Mutations in a minibinder against an HTH hxlR-type domain-containing protein

Target, HTH hxlR-type domain-containing protein: MSEALKVSETVDNFSLCPKFSRTFSVLGQKWNGLIIEVLLNEGSQRFKDLAHNVPKCSDRVLVERLKNLEAEGIVNRLTHPNSSLIEYQLTQKGEALRPVMDAVHEFADCWYTAEK

Starting binder: SNLTDPEPSAAIGMVLLKAAYEKNGAPLEQVEVLYADVERQFLAQFPDTDEDRAALRLLREGFAEFQEKARRS

In silico complex, binder last:
């Protein structure tokens, strides 16, 4: 019983960070970090503005990424009255990633500057 | 292109791994298991550009430095 519980607790500790693993599976997906960064810095964006800011990401992949971020509650797709304009913006949950992205900028500034 | 910085997945991984250690108190062994998962997910995206390879190098070097500091303390 207690040794089985210890093994179970070790396995549970191995998976104790489902939030961190899930967070990386979303934020670490290629292009998602750049999309979130653009939305944090620029606010609402049309699809073409996002595509311009992440030019190596194909339109098909960008659509898929935005759908996944919407499903994760990170991005909203906004429609506008009397317009066919569609914009994307961060939700409150998406905005809560700002401290994470600030830490990412600090980390990247150190390494990017050092490698110039 | 206006992308002058590496794609941020590697930096995001490092920030999250450090938070697991520093904020959540995960033991280093557990953080090392999380790192292996982070690296595996990163590699699954088939880094095929100079930017992707630089991001992978950043991830590996950043984690090695983190490990060294953690073991020293």
């Amino acid at each position: 019983m207690s040794e089985a519980l210890k093994v179970s607790e070790t396995v549970d500790n191995f998976s104790l960070c489902p939030k961190f693993s899930r967070t990386f599976s979303v934020l670490g997906q290629k292009w998602n970090g750049l999309i979130i960064e653009v939305l944090l810095n620029e606010g609402s964006q049309r699809f073409k503005d996002l595509a311009h800011n992440v030019p190596k990401c194909s339109d098909r992949v960008l659509v898929e990424r935005l759908k996944n971020l919407e499903a994760e509650g990170i991005v909203n797709r906004l429609t506008h009255p009397n317009s066919s304009l569609i914009e994307y913006q961060l939700t409150q949950k998406g905005e809560a990633l700002r401290p994470v992205m600030d830490a990412v900028h600090e980390f990247a500034d150190c390494w990017y500057t050092a490698e110039k | 292109s206006n992308l002058t910085d590496p794609e941020p997945s590697a930096a995001i991984g490092m920030v999250l791994l450090k938070a697991a250690y520093e904020k959540n108190g995960a033991p280093l062994e557990q953080v090392e298991v999380l790192y292996a998962d982070v690296e595996r997910q990163f590699l699954a995206q088939f880094p095929d550009t100079d930017e992707d390879r630089a991001a992978l190098r950043l991830l590996r070097e950043g984690f090695a430095e983190f490990q060294e500091k953690a073991r020293r303390s």

All structures and changes in binding were computed predictions, not laboratory measurements.

1. For T4->S/V38->I, binding was predicted to rise above that of the starting design. Binder position 4, in a loop, had no stable target contact with either residue. On helix 2, I38 lay against target F24 as valine had, while binder A19 and A20 gained contact with target F20, and binder L34 with target S21. The larger isoleucine may have fitted this hydrophobic patch better, although neither mutation was tested alone. This variant became the parent.

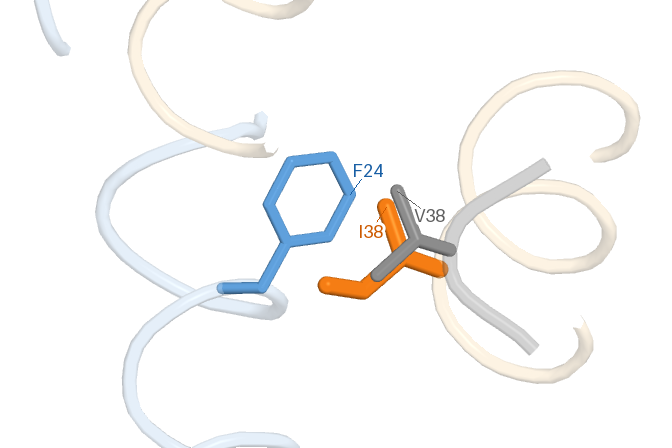
V38->I beside target F24, with the old side chain in gray, the new one in orange and the target residue in blue. These views use one predicted model apiece and draw its polar contacts as dashes; a bond that most other predictions lack is treated as absent in the text.

2. Versus the parent, M14->W/Q41->T was predicted to be a much weaker binder. W14, on helix 1, kept methionine's contact with target F107. On helix 2, Q41 had hydrogen-bonded to target S21 and rested against F24 and S25, whereas the shorter threonine reached only F24. Lost reach was a plausible cause, but the bulk of tryptophan could also have contributed.

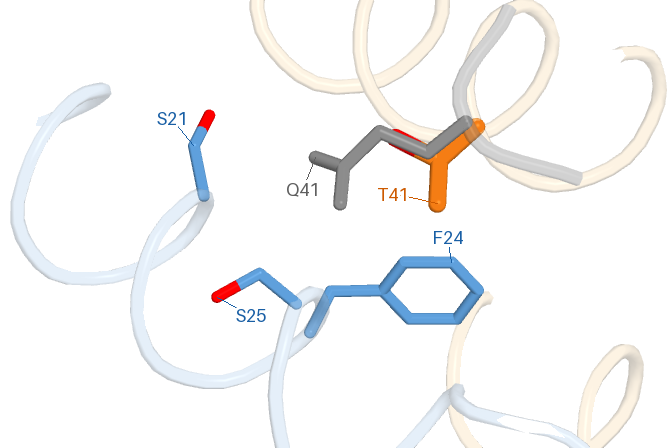
Q41->T with target S21, F24 and S25.

3. Carrying L58->G, the binder formed a modelled interaction far weaker than the parent's. L58, on helix 3, had packed against target W111 and Y112, but glycine only grazed Y112. Removing the side chain probably uncovered these aromatic rings, and flexible glycine may also have destabilized the helix.

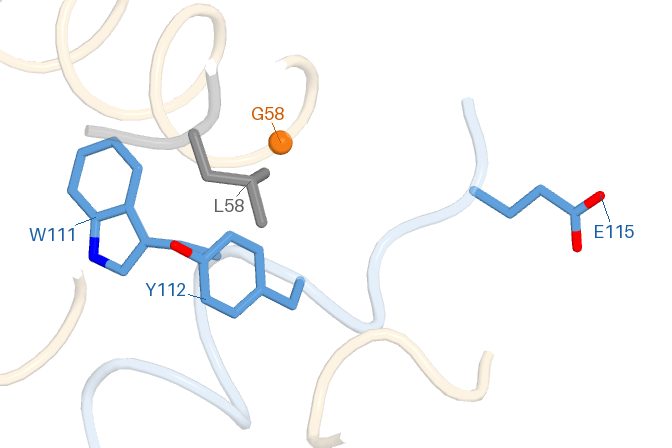
L58->G with target W111, Y112 and E115.

4. With S1->R/S9->Q present, the binder's hold on the target was expected to loosen sharply. The terminal S1 had made no lasting contact, while S9, on helix 1, had sat against target G28 and hydrogen-bonded to its backbone. The variant could not be placed reliably on the target, so its contacts were unknown. Glutamine may have been too long for so close an approach to the backbone.

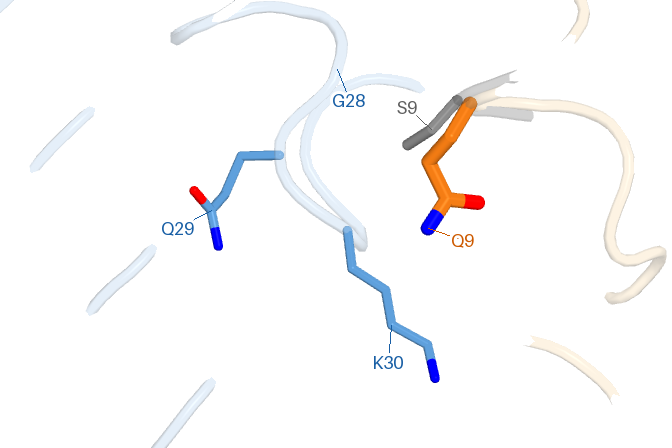
S9->Q with target G28, Q29 and K30.

5. For D37->E/L58->G, predicted binding fell steeply. In the parent, D37 on helix 2 hydrogen-bonded to target S21, and L58 covered target W111 and Y112. No dependable binding arrangement emerged for the variant. Because L58->G had been very unfavorable alone, the effect of lengthening the acidic side chain could not be judged.

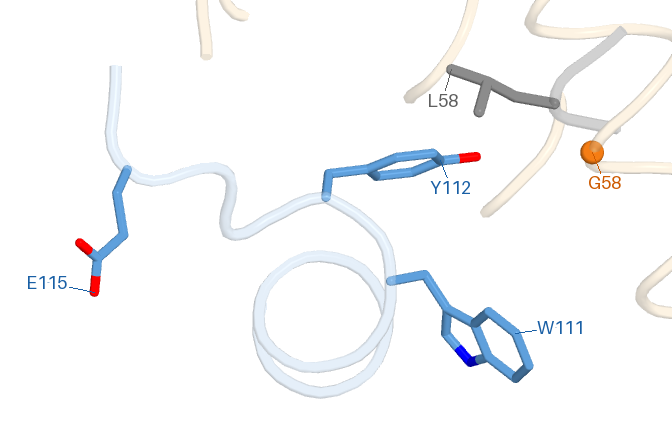
The L58->G mutation of this pair, near target W111, Y112 and E115.

6. Compared with the parent, S9->A/P27->S was modelled as by far the weaker binder. Binder loop position 27 had no steady contact before or after. A9 still touched target G28 but lacked the hydroxyl that had bonded to its backbone. The binder shifted and lost other contacts, including the salt bridge from its D52 to target K30, suggesting that the serine helped to fix its position.

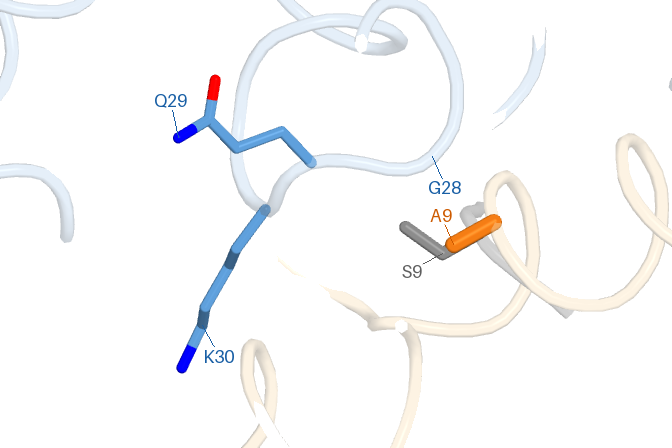
S9->A with target G28, Q29 and K30.

7. With D52->E/E65->S, the computed interaction was weaker than that of the parent. Both positions lay on helix 3. E52 preserved the salt bridge to target K30, and S65 gave up only a marginal contact with target W111. These small differences did not clearly explain the decline.

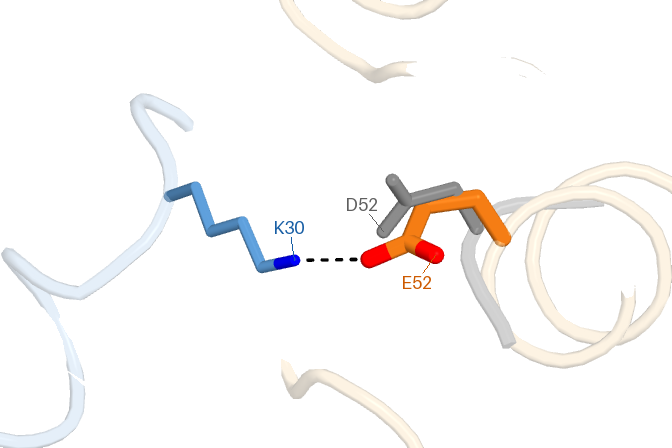
D52->E beside target K30.

8. Once S9->V/Q30->E was introduced, the binder's grip was predicted to slacken greatly. V9 touched target F24 and G28 without the backbone hydrogen bond. On helix 2, Q30 had brushed target N13, F14 and L16, whereas E30 lay against C17. The binder moved, bringing its L3 onto target G33, L34 and E37 but breaking polar links to target S21 and K56. The new packing apparently did not compensate, though the two mutations could not be separated.

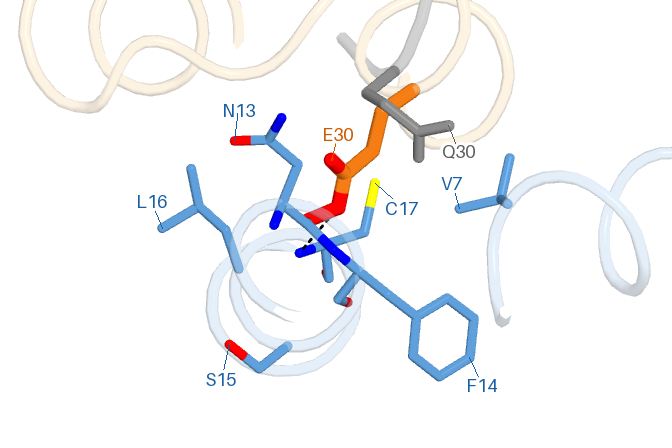
Q30->E with nearby target residues, including N13, F14, L16 and C17.

9. For L16->F, binding was expected to fall. On binder helix 1, leucine had contacted target T23 and F24, and phenylalanine reached F20 and L27 as well. The added contacts did not account for the outcome. One possibility was that the rigid ring fitted this hydrophobic surface less comfortably than leucine.

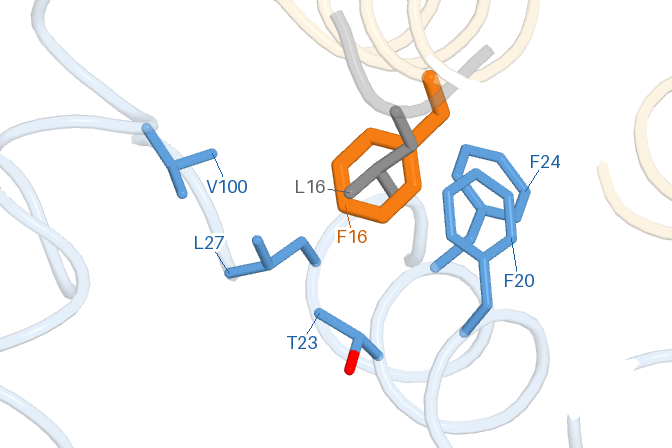
L16->F among target F20, T23, F24, L27 and V100.

10. Versus the parent, P27->F/L58->R was predicted to be the weaker binder. F27, like the loop proline it replaced, found no stable partner. R58 retained contact with target W111 but not Y112. Together with the glycine result, this suggested that the aromatic pair preferred a nonpolar side chain of leucine's size, although the loop mutation may have mattered too.

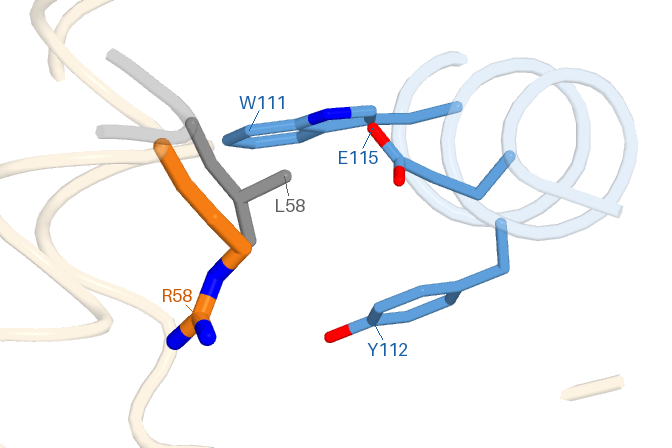
L58->R with target W111, Y112 and E115.

11. Carrying A19->G/D37->P, the binder made a far weaker predicted interaction than the parent. G19, on helix 1, lost alanine's contact with target F20, and P37 lost aspartate's hydrogen bond to target S21. Binder L34 also left S21, and binder Q41 no longer hydrogen-bonded to it. Glycine and proline both tend to destabilize helices, so either could have disturbed this part of the interface.

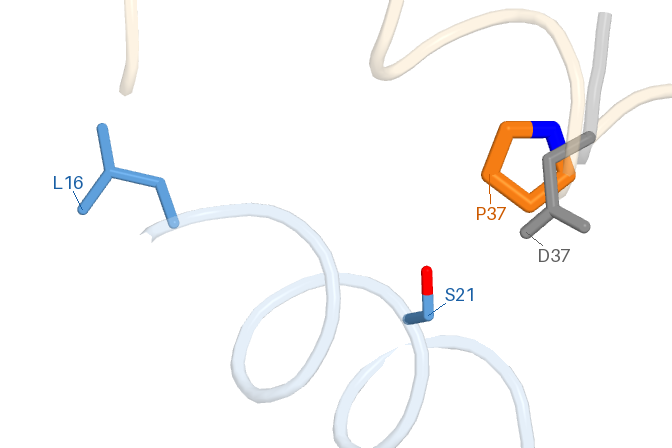
D37->P with target L16 and S21.

12. With D52->N in place, the modelled hold on the target loosened markedly. Asparagine, similar in size to aspartate but neutral, lost the salt bridge to target K30 and formed no stable contact instead. The neighboring bridge from binder E51 to target K56 also disappeared. This single mutation pointed to a need for negative charge near these lysines.

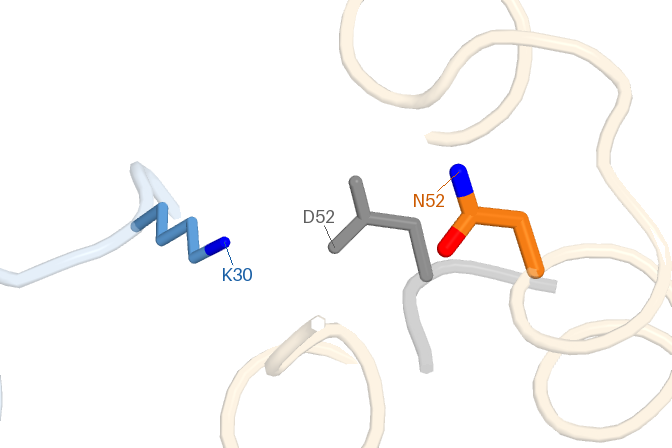
D52->N beside target K30.

13. For S9->A/G62->A, computed binding dropped sharply. On helix 3, G62 had only skimmed target W111, whereas alanine packed against both F107 and W111. A9 again lacked the hydrogen bond to target G28, and the salt bridges to target K30 and K56 were lost. The resemblance to variant 6 made S9->A the likelier cause.

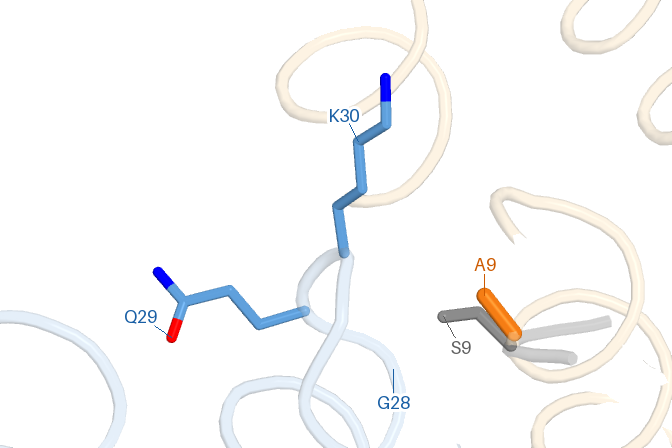
The S9->A mutation of this pair, near target G28, Q29 and K30.

14. Relative to the parent, Q30->S/D37->L was expected to bind much more weakly. Binder Q30 had lightly touched target N13, F14 and L16, and D37 had hydrogen-bonded to target S21. A leucine side chain cannot make that bond, which may have contributed, but the variant's placement was too uncertain for its contacts to be interpreted.

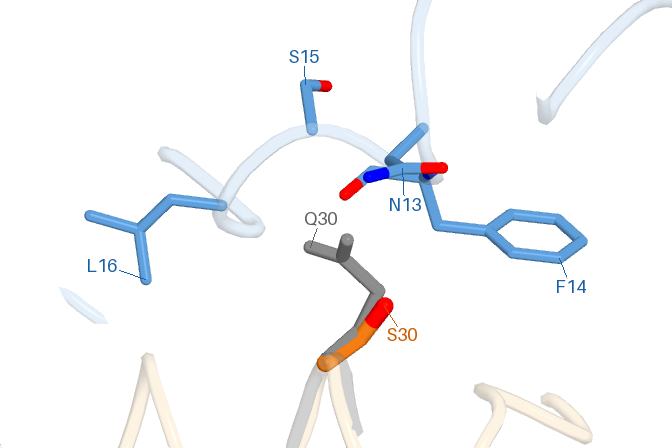
Q30->S, with the variant superimposed on the parent's pose, near target N13, F14, S15 and L16.

15. Bearing A11->V/G62->A, the binder formed a stronger predicted interaction than the parent. On helix 1, V11 kept alanine's contact with target F107 and added V104, while A62 turned a glancing contact with target W111 into packing. Both mutations added a little nonpolar bulk against a hydrophobic target helix, which probably improved the fit, although their shares were not isolated. This variant became the parent.

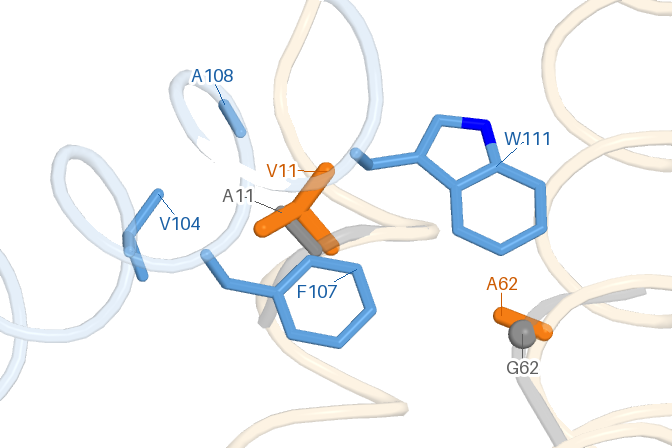
A11->V/G62->A with target V104, F107, A108 and W111.

16. With G13->K/L34->M present, the binder's hold was predicted to loosen greatly. Binder G13, on helix 1, had just reached target F24, and binder L34, on helix 2, had rested on target F20 and S21. No reliable complex was obtained for the variant. A long, charged lysine may have been hard to accommodate beside F24, but an effect of methionine could not be excluded.

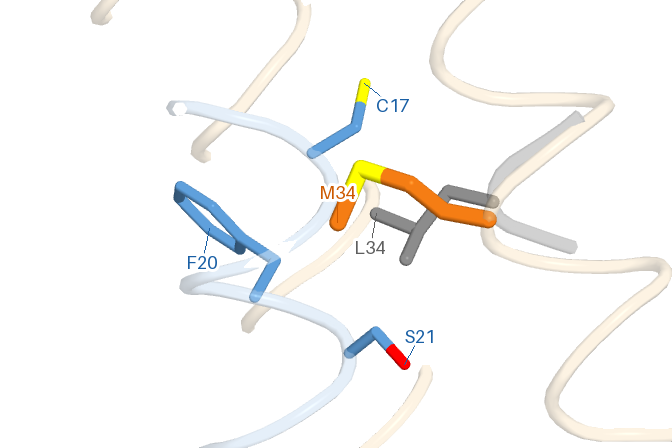
L34->M, with the variant superimposed on the parent's pose, near target C17, F20 and S21.

17. For P8->L, binding was predicted to rise greatly. On helix 1, leucine kept proline's contacts with target G33 and L34 and extended to M101. Nearby, binder D5 took over from E7 in packing against target K30 and W31 and hydrogen-bonding to the W31 backbone. Leucine probably filled the hydrophobic site more fully, and removing proline may have let the start of the helix adjust. The mutation was retained.

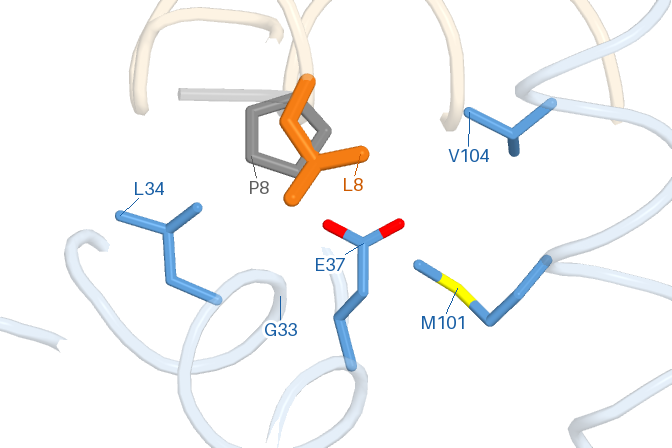
P8->L with target G33, L34, E37, M101 and V104.

The best design overall was variant 17, which carried T4->S/P8->L/A11->V/V38->I/G62->A. Its interface was modelled with confidence, and it was predicted to bind far better than the starting design.

Final binder: SNLSDPELSAVIGMVLLKAAYEKNGAPLEQVEVLYADIERQFLAQFPDTDEDRAALRLLREAFAEFQEKARRS

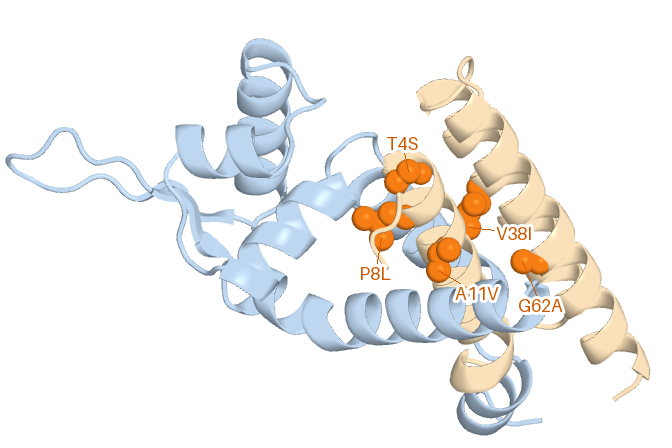
The final complex, with the target in pale blue, the binder in pale orange and the side chains that differ from the start as orange spheres.

Against this target, the predictions favor a broad nonpolar face built from aliphatic side chains. On binder helix 1, this means leucine at 8 against target L34 and M101, valine at 11 against V104 and F107, and retention of binder I12, V15 and L16. Binder A19, L34 and I38 cover target F20 and F24, while binder L58 and A62 meet the aromatic patch of target F107, W111 and Y112. Every predicted gain included a modest enlargement of a side chain already at the interface, but only P8->L was isolated.

Around this face, the predictions favor keeping the binder's polar residues: serine at 9 for the target G28 backbone, D37 and Q41 for target S21, and acidic residues at 51 and 52 near target K56 and K30, although the D52 bridge was not among the final design's contacts. They disfavor removing the side chain at binder position 58, neutralizing 52 and placing phenylalanine at 16. On the less direct evidence of paired mutations, they also argue against replacing S9 or D37, shortening Q41, adding positive charge at 13 or 58, and introducing glycine or proline into the contacting helices.